# Changing a minibinder against a DUF1844 domain-containing protein

The target is a DUF1844 domain-containing protein from unclassified Acidobacteriota.

Target sequence: MAGETPRVASAPPSREQQAASAQFVNLVRNLAATAAANLGEMPNPFTGQVEVDLDGARQVIDLLQALQVKTRGNLTTDESRLLESLLYDLKVAVVNHQKQKPSKTS

Starting binder: SLSEEEIEAMEEALPDEEYRERFRAVAEKAKEAKKKGEERLYRIYIVVLEAMHYNGAKEKLRRRRRENQ

Predicted complex (target, then binder):
Amino acid sequence: MAGETPRVASAPPSREQQAASAQFVNLVRNLAATAAANLGEMPNPFTGQVEVDLDGARQVIDLLQALQVKTRGNLTTDESRLLESLLYDLKVAVVNHQKQKPSKTS
Amino acid sequence: SLSEEEIEAMEEALPDEEYRERFRAVAEKAKEAKKKGEERLYRIYIVVLEAMHYNGAKEKLRRRRRENQ
Repeated sequence: MAGETPRVASAPPSREQQAASAQFVNLVRNLAATAAANLGEMPNPFTGQVEVDLDGARQVIDLLQALQVKTRGNLTTDESRLLESLLYDLKVAVVNHQKQKPSKTS
Repeated sequence: SLSEEEIEAMEEALPDEEYRERFRAVAEKAKEAKKKGEERLYRIYIVVLEAMHYNGAKEKLRRRRRENQ
């Protein structure tokens, strides 16, 4: 009689969930910034210098991929899209950087 | 994507000129990438600018709290 039909729509995010999302998004963005700096395509935002460390860029991309795996099923749509697009864009940027490698001479 | 007005507003929120100089250097890379049609690089640079803005705003708040103690 006083039964309410359960609602299928999800509840709005709590204050704790909103704060966690903001922190997670910024963590992902900072890791992406580190990877981008290691590609030498821009000045490092922490040092102001342009340096190339492709192994470092790959290590950060691996870290982002590990985060994607560990958070699977627990991200908002926007968070999942951000992480997926960044991983794709950074991996392509590494490949494009590799295409510019000098040819071996013999 | 960010408009030039949004980028300038983010820059003004940074804690000092050193932060702003580093931010501007990345913003110039973003403008170059957009002009060249390099959409992937542009998206990456926008994410970097957002990270720098968030970090800078937190640093500005941290300095203000220390000054008030």

All structures and outcomes here are computed predictions, and real binding may differ.

## Y45→I + V47→A + Y54→F + K58→E

In the binder's third helix, Y45 lay against target E41 and M42 and hydrogen-bonded to the E41 backbone. V47 touched target R29 and L86, Y54 met N26 and hydrogen-bonded to Q23, and K58 grazed Q23. The mutant was evaluated for binding, and the prediction was favorable, making it the current lead.

I45 kept target M42, A47 kept L86, F54 kept N26, and E58 still grazed Q23. Both tyrosine hydrogen bonds disappeared, so smaller, less polar side chains may have fitted better, though no single change could be credited.

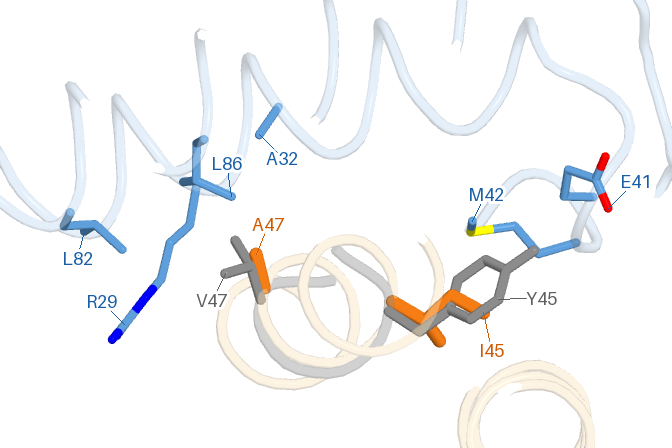
V47→A and Y45→I near target R29, E41, M42 and L86, with old side chains gray, new ones orange and target residues blue. Dashes in these pictures mark polar contacts in a single prediction; the text follows the consensus of the predictions, so the two can differ.

## R40→Q + V48→I

Binder R40, in the third helix, rested on target D89 and V92, while V48 sat against A33 and M42. The predicted result was greatly reduced binding.

Both replacements kept those partners, so the contacts explained little. Glutamine removed a positive charge beside acidic D89, and isoleucine may have crowded A33.

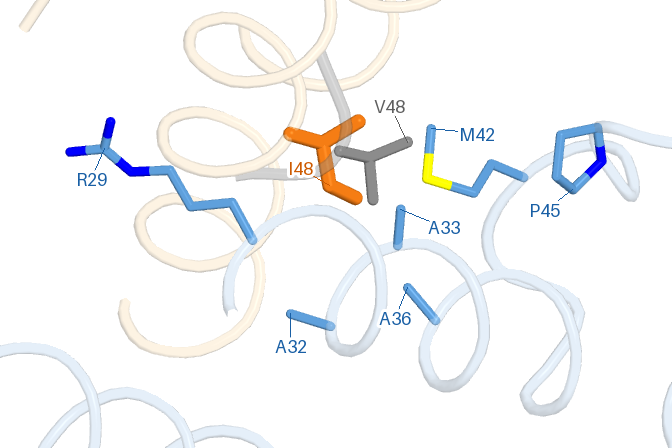
V48→I beside target A33, A36 and M42.

## R22→Y + R40→K + I44→V + E50→S

From the binder's second helix, R22 hydrogen-bonded to the backbone of target P45. Binder R40 touched target D89 and V92, I44 touched D89 and L90, and E50 touched R29. With these changes, the binder was expected to bind far less strongly.

No reliable bound arrangement emerged. Shortening the side chains at 40, 44 and 50 together may have removed too much supporting surface.

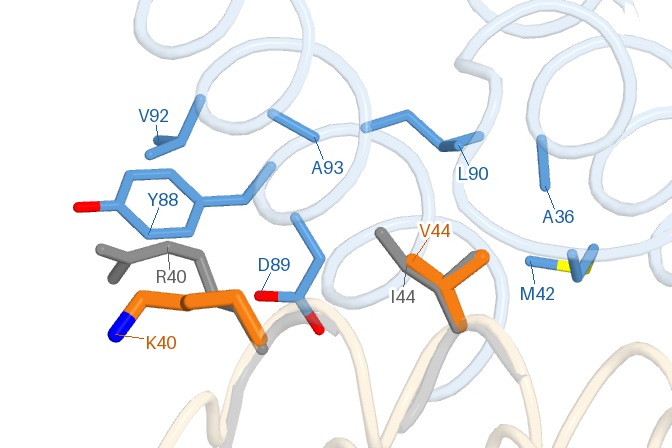
I44→V and R40→K, overlaid on the earlier design's pose, near target D89, L90 and V92.

## E50→Q + N55→E

Binder E50 lay against target R29, and N55, farther along the same helix, hydrogen-bonded to N30. This mutant came out as a worse binder in the prediction.

Q50 formed a hydrogen bond with target R29, and E55 bonded to both N26 and N30. However, binder I45 lost its packing on target M42, and A51 lost N30. The added polar contacts may have come at the expense of close fit.

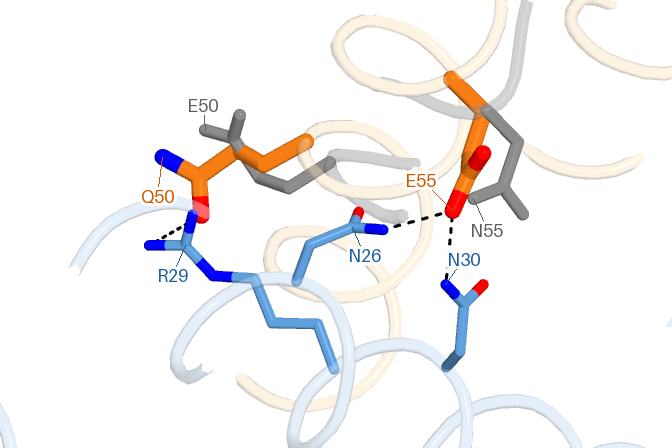
N55→E and E50→Q with target N26, R29 and N30.

## V48→A + E50→H

Binder V48 faced target A33 and M42, and E50 faced R29. On evaluation, the predicted effect on binding was favorable, and this mutant replaced the current lead.

A48 and H50 kept the same partners. In the second helix, binder V26 gained target M42 and P43, and R22 reached G48. Alanine perhaps let the binder settle closer to that target loop, although histidine's share could not be separated.

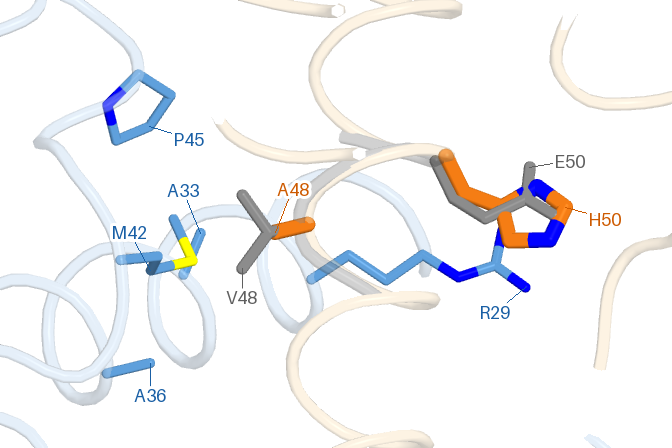
V48→A and E50→H near target R29, A33 and M42.

## A48→L + F54→I

In the new lead, A48 nestled against target A33 and M42, and F54 covered target A22, Q23 and N26. The prediction was a steep drop in binding.

The complex could not be modelled with confidence. Leucine may have been too bulky beside A33, and isoleucine lacked the flat ring that had lain across the target helix.

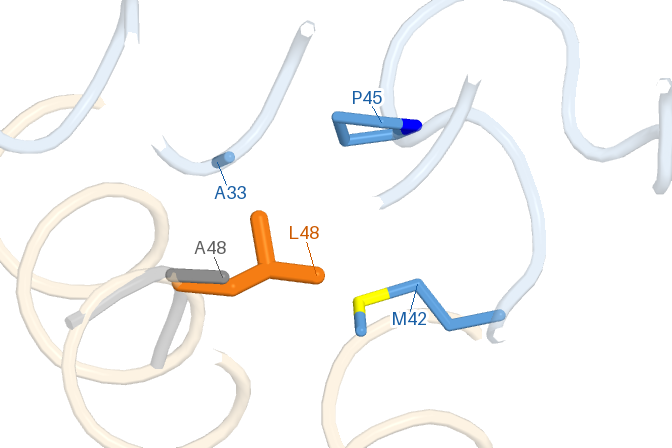
A48→L with target A33, M42 and P45.

## E38→N + R43→E + I45→Y + F54→Y

Binder E38, in a loop, had no stable target partner. R43 formed a salt bridge with target D89, I45 brushed E41 and M42, and F54 covered A22, Q23 and N26. So changed, the binder was predicted to bind much less strongly.

The tyrosines recovered their original hydrogen bonds, but Y54 lost target A22. N38 stayed uninvolved, and E43 only skimmed target L86 and D89. Placing a negative charge near D89 was one plausible cost.

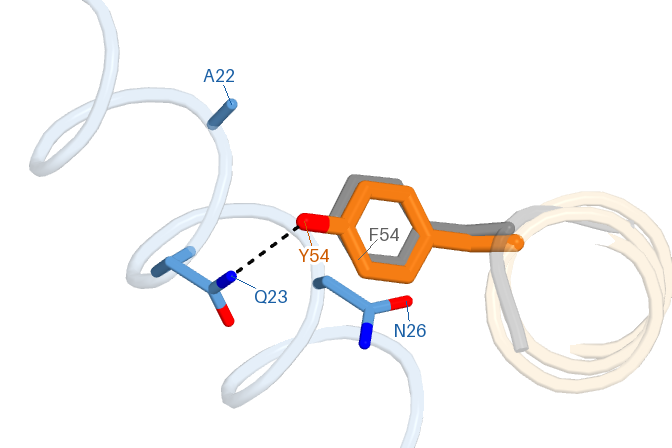
F54→Y beside target A22, Q23 and N26.

## R22→F + R40→Q

Binder R22 hydrogen-bonded to the target P45 backbone and touched G48. R40 lay along target Y88, D89 and V92, forming a salt bridge with D89. In the model, this mutant bound the target worse.

F22 rested on target P43, N44 and P45 without the hydrogen bond, and Q40 lost Y88 and the salt bridge. Binder K29 and M52 also came away from the target loop, suggesting that the ring was a poor substitute for arginine's hold there.

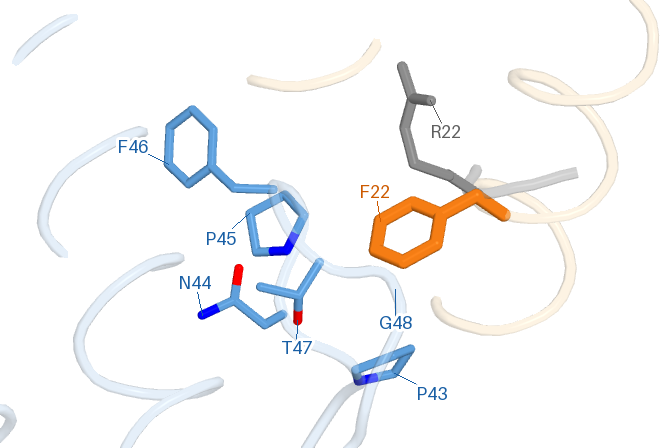
R22→F along the target loop from P43 to G48.

## R22→L + R40→F + A48→L + F54→H

Binder R22 held target P45 and G48, and R40 held Y88, D89 and V92. A48 met target A33 and M42, while F54 met A22, Q23 and N26. The computed assessment of binding was strongly unfavorable.

No dependable placement was found. Neither arginine's polar interaction could survive these changes, and leucine again added bulk at 48, leaving several possible causes.

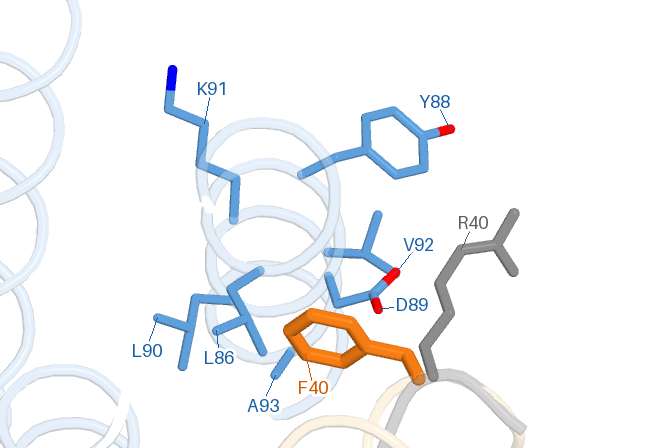
R40→F, overlaid on the earlier design's pose, near target Y88, D89 and V92.

## A48→L + N55→T

Binder A48 adjoined target A33 and M42, and N55 hydrogen-bonded to N26 and N30. The forecast was sharply reduced binding.

Again the binder had no trustworthy position. Threonine might not reach the target asparagines, but the same outcome in every mutant carrying L48 pointed toward crowding at that position.

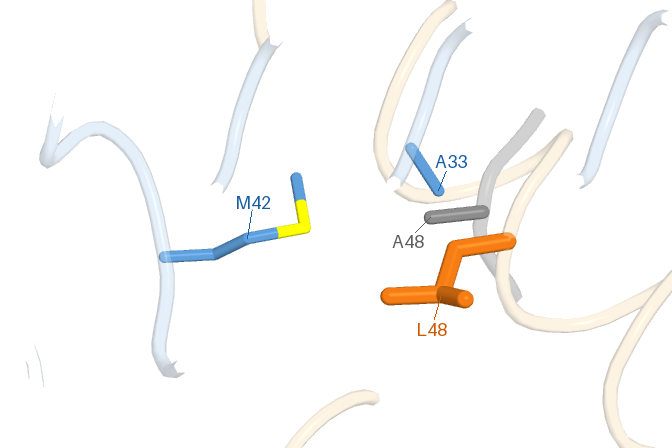
A48→L next to target A33 and M42.

## A25→G + R40→N + A51→G + M52→Y

Binder A25, in the second helix, grazed target P43, and R40 engaged Y88, D89 and V92. A51 sat on target R29 and N30, and M52 on P45. With these changes, binding was expected to be far weaker.

G25 had no steady contact, G51 made only faint ones, and Y52 left target P45 and just brushed N30. N40 hydrogen-bonded to D89 but lost the salt bridge and Y88. The glycines probably reduced packing and may have destabilized their helices.

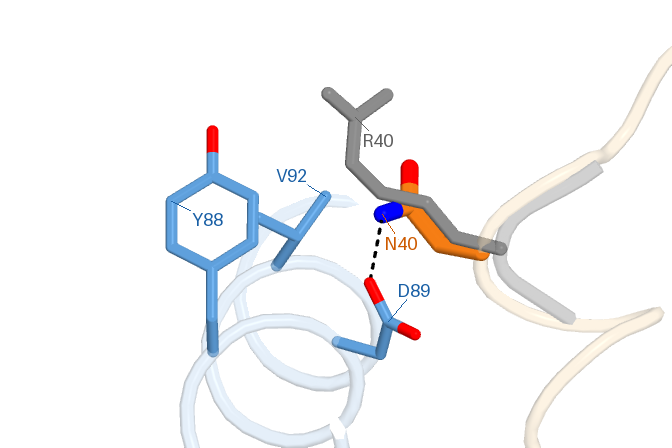
R40→N with target Y88, D89 and V92.

## V26→I + I45→R + A51→Y + M52→R

Binder V26 touched target M42 and P43, and I45 skimmed E41 and M42. A51 lay against target R29 and N30, and M52 against P45. This mutant turned out a far worse binder in the prediction.

Its bound position was too uncertain to interpret. Tyrosine may not have fitted the space alanine had filled, and the arginines brought charge beside nonpolar target M42 and P45.

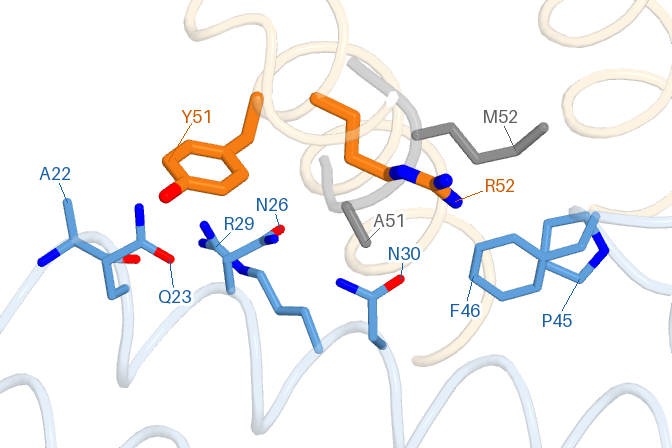
A51→Y and M52→R, overlaid on the earlier design's pose, near target R29, N30 and P45.

## R43→N + E58→R

Binder R43 formed a salt bridge with target D89, and E58 hydrogen-bonded to Q23. The pair's predicted effect on binding was about neutral, and the current lead was retained.

N43 barely reached target L86 and D89, while R58 kept the bond to Q23, whose amide can both donate and accept hydrogen bonds. The R43 salt bridge seemed dispensable, unless R58 offset its loss.

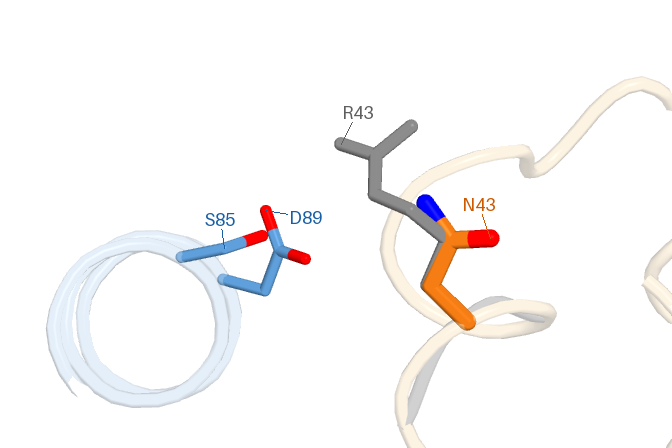
R43→N near target S85 and D89.

## E11→I + I45→Y + A47→I + H50→E

Binder E11, in the first helix, made no lasting target contact. I45 brushed target E41 and M42, A47 touched R29 and L86, and H50 touched R29. The prediction was reduced binding.

I11 remained uninvolved, and I47 kept alanine's partners. Y45 hydrogen-bonded to the target E41 backbone, and E50 formed a salt bridge with R29. Yet binder R40 switched its salt bridge from target D89 to E41 and lost Y88. Extra bulk at 45 and 47 may have shifted the helix.

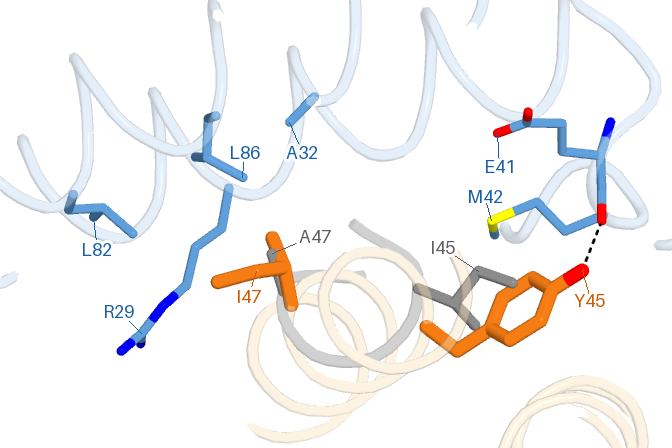
A47→I and I45→Y near target R29, E41, M42 and L86.

## K29→N + A47→Q

Binder K29, in the second helix, lay across target M42 and P43, while A47 met target R29 and L86. Changed this way, the binder was expected to bind less strongly.

Binder N29 kept only M42. Q47 hydrogen-bonded to target R29 and touched L82 and L86. Losing lysine's long carbon chain, or setting a polar group against leucines, may have outweighed the new bond.

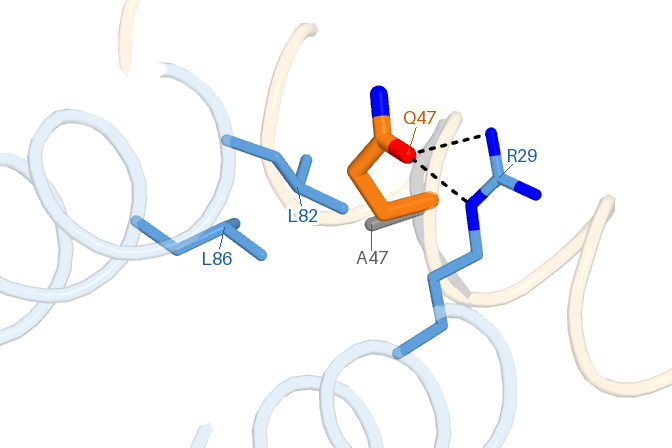
A47→Q with target R29, L82 and L86.

## I44→Y + A48→N

Binder I44 rested on target D89 and L90, and A48, a helical turn away, on A33 and M42. The modelled mutant bound the target much worse.

No convincing complex was obtained. Both replacements were larger and more polar, which probably suited this snug, largely nonpolar patch poorly.

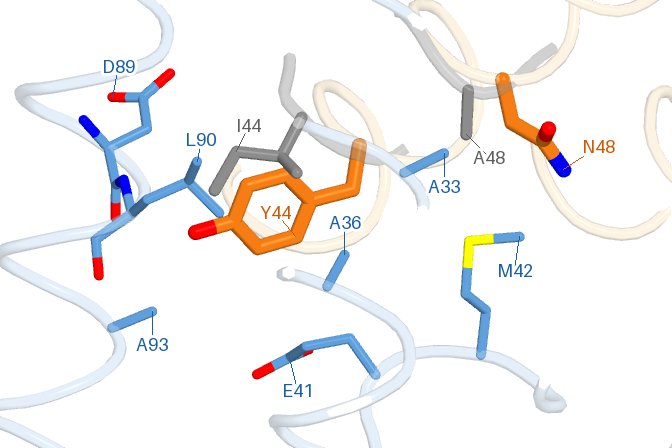
I44→Y and A48→N near target A33, M42, D89 and L90.

## The final design

The best design carried Y45→I + V47→A + Y54→F + K58→E, followed by V48→A + E50→H. It had a confidently modelled interface and was predicted to bind far better than the starting binder.

Final binder: SLSEEEIEAMEEALPDEEYRERFRAVAEKAKEAKKKGEERLYRIIIAALHAMHFNGAEEKLRRRRRENQ

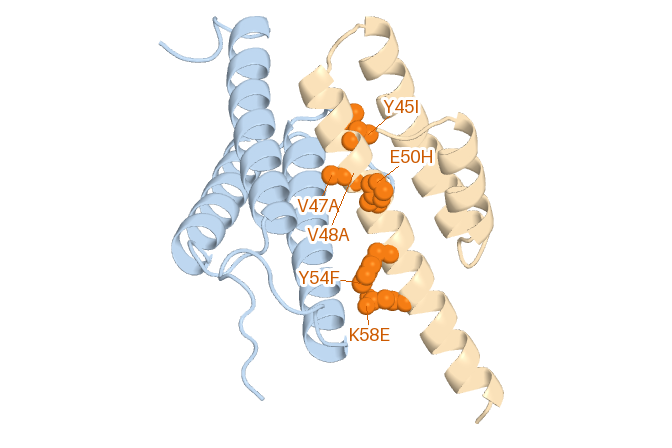
The whole final complex, with the target pale blue, the binder pale orange and side chains that differ from the start as orange spheres.

## What this target wants from a binder

Because changes always came in groups, preferences at single positions remain inferences. The predictions favored a closely fitting third helix, with alanine at binder 48 against target A33 and M42, at 47 against R29 and L86, and at 51 against R29 and N30. Around these, they favored isoleucine at binder 44 and 45, H50 on target R29, F54 across target A22, Q23 and N26, and N55 bonding to target N26 and N30.

They also favored keeping binder R40 on target Y88, D89 and V92, since every mutant replacing it fared worse. Binder R22 supplied a hydrogen bond to the target loop's backbone, while V26, K29 and M52 supplied packing against its methionine and prolines. Binder positions 43 and 58 appeared more tolerant.

The predictions argued against bulk at binder 47, 48 and 51, tyrosine at 45, glycines in the contact helices, and possibly a negative charge facing target D89. Extra hydrogen bonds and salt bridges often appeared in mutants predicted to bind worse, so the modelling favored preserving close fit over adding polar contacts.